Designing a minibinder against a DinB family protein

A site built largely from loops, with nonpolar side chains set among charges and exposed backbone, asks a binder to cover greasy surface while satisfying the polar groups beside it. Here that site belongs to a DinB family protein from an unclassified Lacihabitans, and the binder is a helical protein of 70 residues.

Target sequence: MNKNDTLIGIEKSFTVLIDGIHRLTEEQFAYISNPEKWSLAQMYEHICESSKKFFLANIKRCLDQRSGQIGGEKTLAGEWVMNNNGFPNKKVKMPEEFGVVIYKGKPKNEYLLEIEEILAAAKDLVELIHQDAGDYKSKHPVFGFLNAQEWFRNLEMHTRHHLIQMAELEALAAHV

Starting binder: MTKEIAKYLRENLKEIIKFLLAQGFPQLSVLVLKEIRKDPELEKEAKEIFKKHGKEKFFDAVMKVVKEEE

Predicted complex (target, then binder):
Amino acid sequence: MNKNDTLIGIEKSFTVLIDGIHRLTEEQFAYISNPEKWSLAQMYEHICESSKKFFLANIKRCLDQRSGQIGGEKTLAGEWVMNNNGFPNKKVKMPEEFGVVIYKGKPKNEYLLEIEEILAAAKDLVELIHQDAGDYKSKHPVFGFLNAQEWFRNLEMHTRHHLIQMAELEALAAHV
Amino acid sequence: MTKEIAKYLRENLKEIIKFLLAQGFPQLSVLVLKEIRKDPELEKEAKEIFKKHGKEKFFDAVMKVVKEEE
């Protein structure tokens, strides 16, 4: 997957999130069906916070050659997601009491501005990522050492995967 | 390389599990626990960490899927 394909995927997934903001009422957006499940607001908070403070931050670390290292190995999980360009599609039958809810969530229109900032930053970085040698890497807790291109791909696959969760949470909130 | 990966997982196990629990979906845990399961001592440690976070049922559900793929 080349760098333009990754940017296109990022833009596509965040457009779905923007469309959700325009479609959902504040009541649906804030709705919590179960104390152990996210609201849509909490999911948006996770996506926006991780995009800004995790994915984009690590891309910049790699490009600026700071707080990382030359070289380093991916874990087998890291190799798998890069080779498959995504997370597993396997359905897992979970108890109702799964997951961790650590986000409070904000009014829906606050995420519109955050998403626009994330998209602008991704667009501004794409050429620098293309020119990057790929030898400077920053540590991902699960995937091991990733370079700027791999972090950029990870942003895309992470956001795309959450669209499955988005559809589920919308269904739960449909009656609100 | 394999030794370096195993060392990484062992040294970072608590951070990895905290990260997995914050993701809001189980599919990454399936992938990671499949890798961790290759080392029985690491799997035992992982289960105890999930249990300490009150997530033993989550661990068992994910591990059921991992074992069914084997």

All structures and outcomes described here are computed predictions, and none is measured. Each candidate carries replacements in the parent, the best binder so far, and is compared with it.

What happens with L20V and L31Q, given that binder Leu20 only grazes target Val142 while binder Leu31 rests against target Ala77, Trp80 and Pro88? Predicted affinity falls sharply. The candidate cannot be placed reliably on the target. A polar amide probably suits that nonpolar patch poorly, although either replacement could contribute.

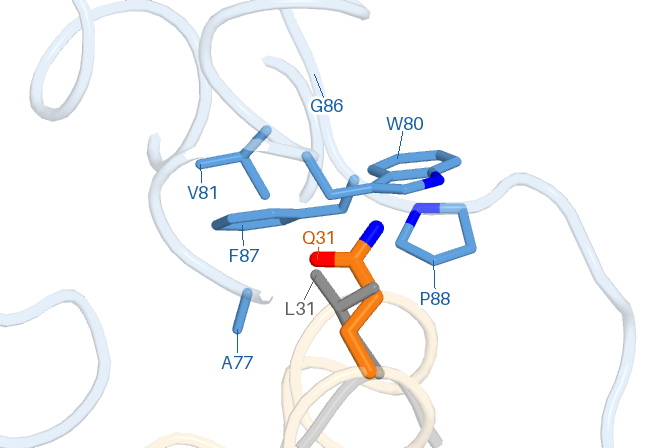
L31Q overlaid on the parent's pose near target Ala77, Trp80 and Pro88, with the old side chain gray, the new one orange and target residues blue. These views use one predicted model apiece and draw its polar contacts as dashes; the text counts only contacts that most of the models share.

How does L31F fare at the same patch, together with F58Y, where binder Phe58 lies against target Met94 and Phe98? The pair is predicted to be neutral, and the parent stays. Binder Phe31 keeps the leucine's partners, while Tyr58 has no lasting contact. The patch seems to accept another sizeable hydrophobic group.

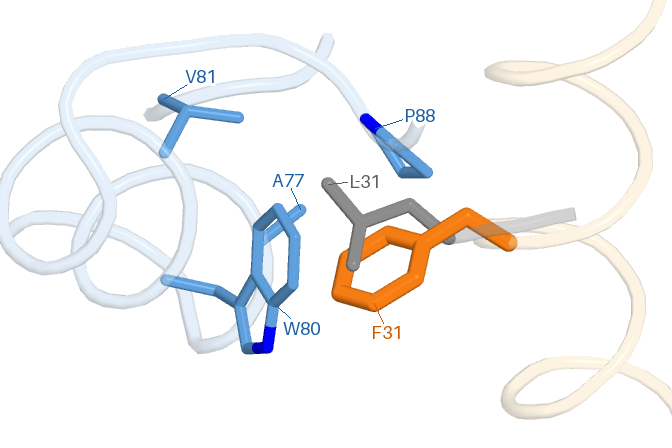
L31F beside target Ala77, Trp80, Val81 and Pro88.

Binder Tyr8 touches target Thr75, Lys139, Pro141 and Gly144 and hydrogen-bonds to the backbone of His140 and Pro141, while binder Gly24 bonds through its backbone to target Gln165. What do Y8F and G24Q do? Predicted affinity rises, and this candidate becomes the parent. Binder Phe8 gives up the hydrogen bonds but keeps most of the packing. Binder Gln24 bonds to the backbone of target Glu36 and Trp38 and leans on Trp38 and Phe98. That added reach may outweigh the lost hydroxyl, but neither replacement is tested alone.

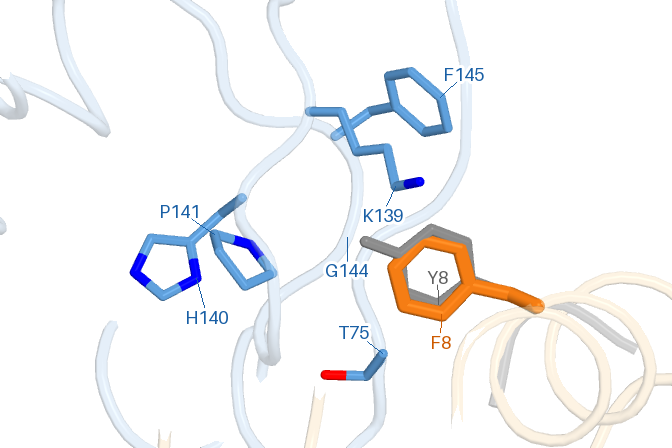
Y8F among target Thr75, Lys139, His140, Pro141 and Gly144.

What follows from F19T and L31V, when binder Phe19 meets target Phe54, His140, Pro141 and Val142, and binder Leu31 meets target Trp80 and Pro88? The candidate is inferior by the score. Binder Thr19 retains only target Val142, and binder Val31 trades target Pro88 for Ala77. The shorter side chains probably cover these surfaces less well.

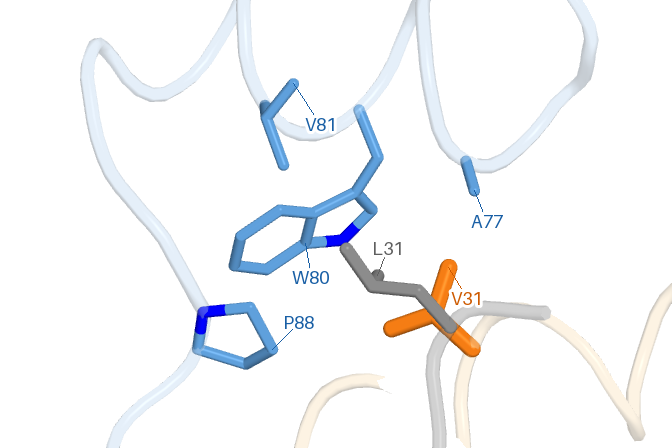
L31V near target Ala77, Trp80 and Pro88.

Binder Ile16 touches target Val142, and binder Glu45 has no regular partner on the target. How do I16V and E45K fare? They are predicted to diminish binding. Binder Val16 keeps the same partner and Lys45 finds none, so the contacts leave this result unexplained.

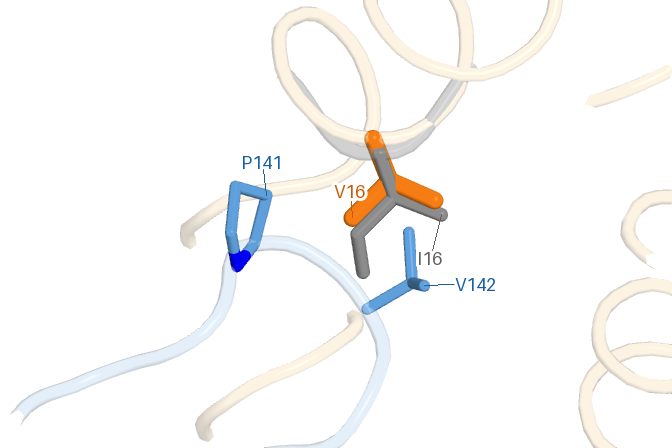
I16V beside target Pro141 and Val142.

What of F19Y, at the ring facing target Phe54 and Val142, with K55R, where binder Lys55 forms a salt bridge to target Glu36 and bonds to the backbone of Glu97 and Gly99? Predicted affinity is about unchanged, and the parent stays. Binder Tyr19 preserves the ring's contacts, while Arg55 only brushes the target. The lysine's bonds may be dispensable, or new packing elsewhere may offset their loss.

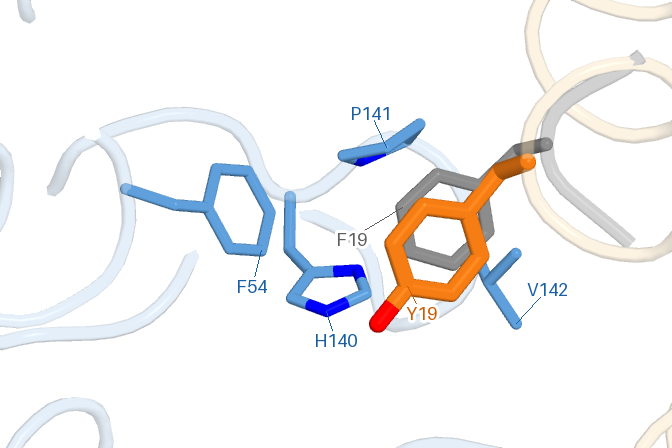
F19Y with target Phe54, His140, Pro141 and Val142.

Binder Glu4 sits near the like charge of target Glu73. What results from E4D plus K55G, at the lysine paired with target Glu36? The combination is predicted to be deleterious. Binder Asp4 keeps the charge repulsion, Gly55 makes no stable contact, and binder Leu21 loses its backbone bond to target Val100. Since the arginine candidate tolerates losing the lysine's bonds, glycine's tendency to loosen helices may matter here.

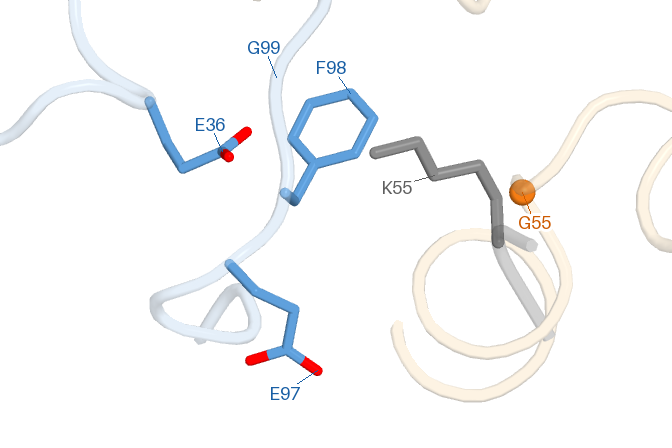
K55G near target Glu36, Glu97 and Gly99.

What do T2D and F25N bring, when binder Thr2 has no steady partner and binder Phe25 rests on target Phe87 and His161? They are predicted to boost binding, and both pass into the new parent. Binder Asp2 remains unengaged, Asn25 hydrogen-bonds to target His161, and binder Gln24 gains a bond to target Gln165. A polar partner plausibly suits the histidine, though a contribution from Asp2 cannot be excluded.

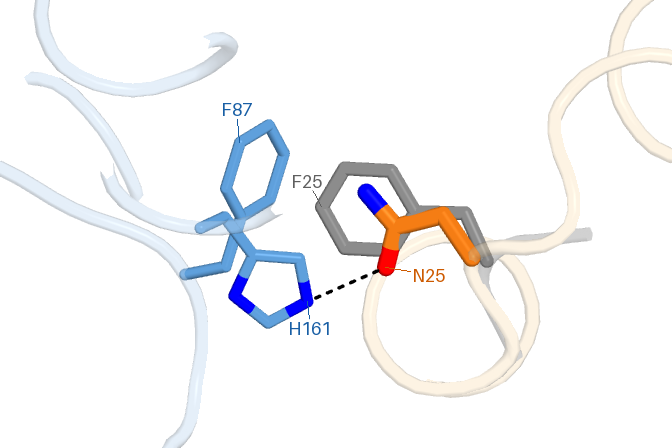
F25N beside target Phe87 and His161.

Binder Leu21 holds target Val100 through packing and a backbone hydrogen bond. How does L21A fare with L31V, at the leucine facing target Trp80 and Pro88? This candidate is far inferior by the score. Binder Ala21 loses that hold, while Val31 still reaches its patch. Alanine has the same backbone groups, so the leucine side chain may help position them, but the valine may share the blame.

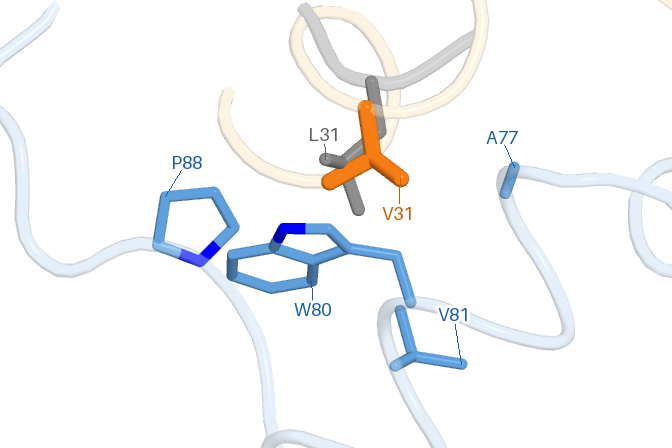
L31V among target Ala77, Trp80, Val81 and Pro88.

What comes of I5V and E69F, where binder Ile5 touches target Glu73 and Thr75 and binder Glu69 forms a salt bridge with target Lys90? The predicted effect is neutral, and neither is kept. Binder Val5 retains target Thr75, and binder Phe69 settles against target Trp80 and Lys90. New packing may compensate for the lost charge pair.

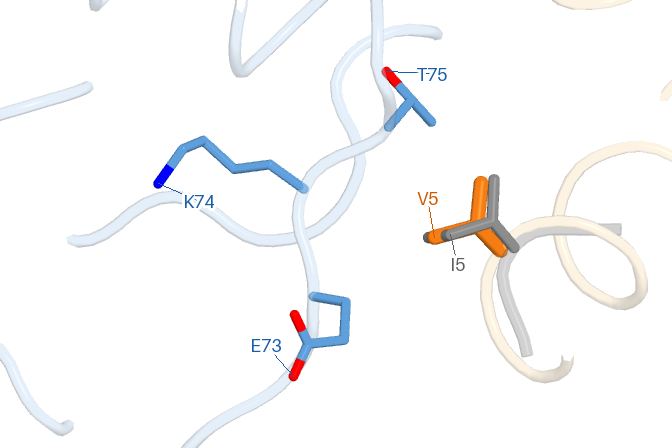
I5V near target Glu73, Lys74 and Thr75.

Binder Leu28 nestles among target Phe87, Val142 and Phe143, and binder Phe58 now spans target Met94, Glu97, Phe98 and Gly99. What do L28V and F58L do? Predicted affinity falls steeply. Binder Val28 loses target Val142, and binder Leu58 packs only against target Met94 and Pro95. Reduced bulk is a possible cause, though the neutral candidate carrying F58Y sheds similar contacts.

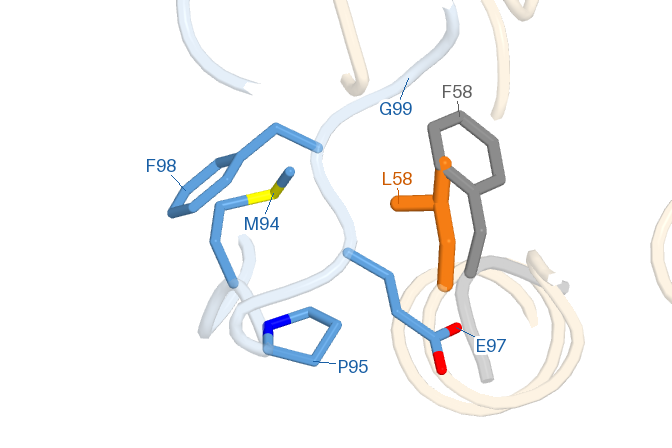
F58L with target Met94, Pro95, Glu97, Phe98 and Gly99.

How do V30F and E35Y fare, given that binder Val30 skims target Val92, while binder Glu35 touches target Thr75 and Leu76 and bonds to the backbone of Leu76 and Ala77? Together they are predicted to diminish binding. Binder Phe30 reaches target Pro88 and Lys90, and binder Tyr35 lies against target Leu76 and Ala77 without hydrogen bonds. The added packing may not repay the loss of a carboxylate that accepts bonds from backbone amides.

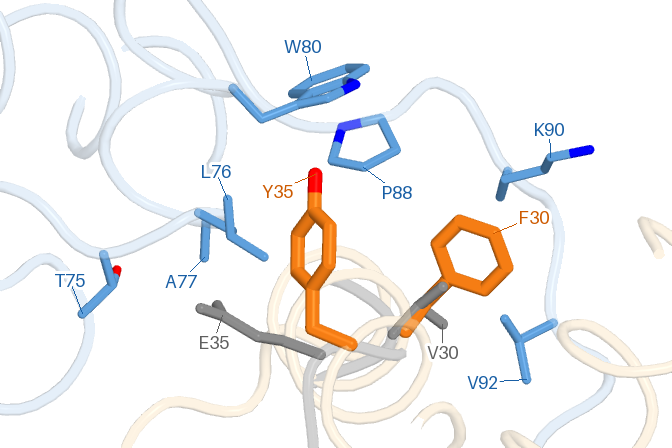
E35Y and V30F near target Leu76, Ala77, Pro88, Lys90 and Val92.

What about L28K, at the leucine among target Phe87, Val142 and Phe143, with F58T, at the ring against target Met94 and Phe98? The pair is predicted to be strongly deleterious. No dependable binding arrangement emerges. Burying a charge among nonpolar groups is probably costly, and threonine offers less surface and favors helices less.

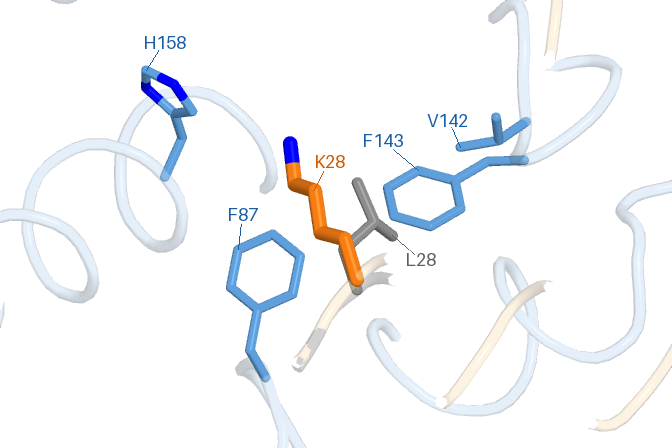
L28K overlaid on the parent's pose among target Phe87, Val142, Phe143 and His158.

Binder Gln24 bonds to target Gln165 and the backbone of Glu36 and Trp38, while binder Leu31 covers target Trp80 and Pro88. What happens with Q24W and L31W? By the score, the candidate is greatly inferior. Its position on the target is uncertain, so no contacts can be assigned. Tryptophan may crowd either site, and it cannot reproduce the glutamine's bonding pattern.

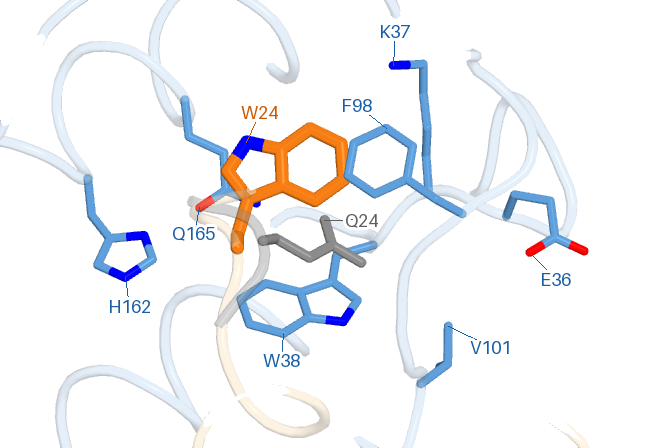
Q24W near target Glu36, Lys37, Trp38 and Gln165.

What follows from I5Y and N25T, when binder Ile5 meets target Glu73 and Thr75 and binder Asn25 bonds to target His161? There is a large fall in predicted affinity. Binder Tyr5 shifts to target Thr75 and Leu76, and binder Thr25 touches target Phe87 and His161 without the hydrogen bond. Binder Phe8 also loses target Pro141 and Gly144, so both the missing bond and disturbed packing may contribute.

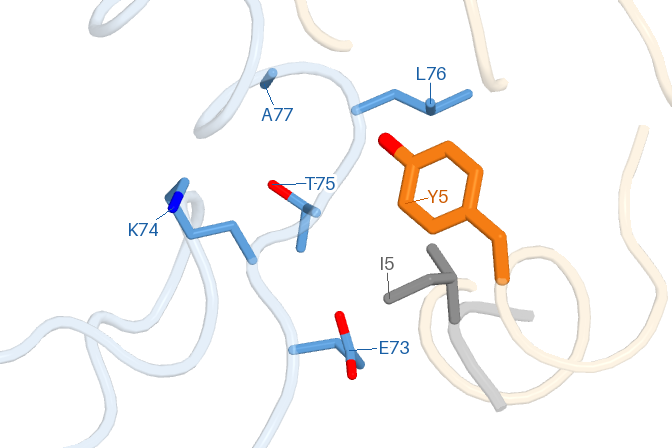
I5Y beside target Glu73, Thr75 and Leu76.

Binder Gln27 lies against target Pro88 and bonds to His161 and the backbone of Lys90. How does Q27R fare with E35M, at the glutamate bonded to the backbone of target Leu76 and Ala77? These replacements are predicted to diminish binding severely. No trustworthy complex results. Arginine may be too long for the glutamine's place, and methionine is a poor hydrogen-bond acceptor.

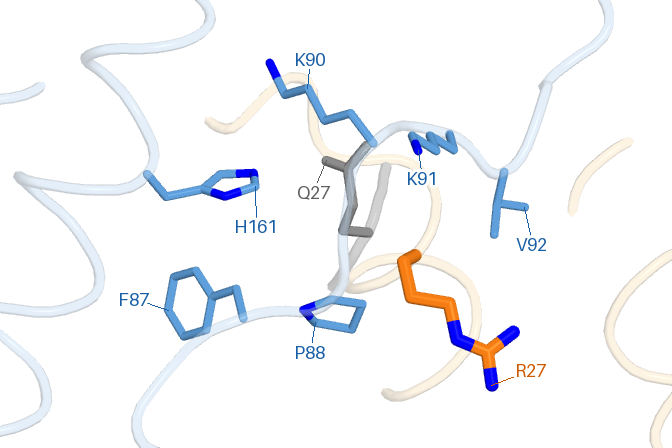
Q27R among target Phe87, Pro88, Lys90 and His161.

The best design carries T2D, Y8F, G24Q and F25N. It is far superior to the start by the score, and its interface is predicted with confidence.

Final binder: MDKEIAKFLRENLKEIIKFLLAQQNPQLSVLVLKEIRKDPELEKEAKEIFKKHGKEKFFDAVMKVVKEEE

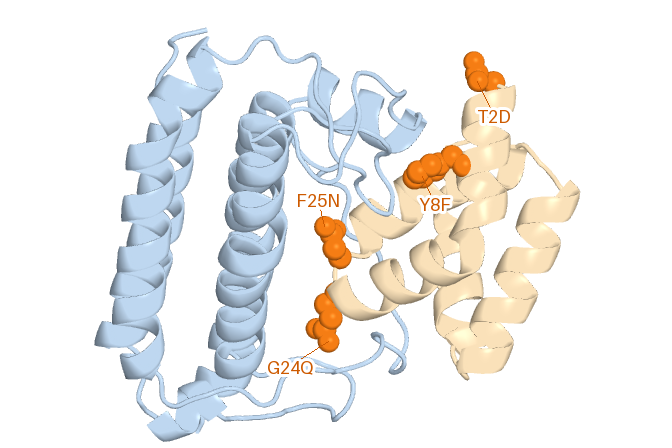
The final complex, with the target pale blue, the binder pale orange and the side chains from T2D, Y8F, G24Q and F25N as orange spheres.

The predictions favor a binder that combines hydrophobic coverage with well-placed polar groups, although paired replacements make each position's role an inference. Coverage comes from aromatic rings at binder positions 8 and 19 around target Pro141, leucine at 21 against target Val100, leucine at 28 by target Phe87 and Phe143, leucine or phenylalanine at 31 against target Trp80, and an aromatic residue at 58, where phenylalanine meets target Met94 and Phe98.

The favored polar groups are binder Gln24 for the target backbone at Glu36 and Trp38, binder Asn25 and Gln27 for target His161, and binder Glu35 for the target backbone at Leu76 and Ala77. Binder position 69 appears more forgiving. The predictions argue against shrinking the central hydrophobic side chains or making them polar, placing glycine at 55, adding tryptophans at 24 and 31 together, and trading away the hydrogen bonds at 24, 25, 27 and 35.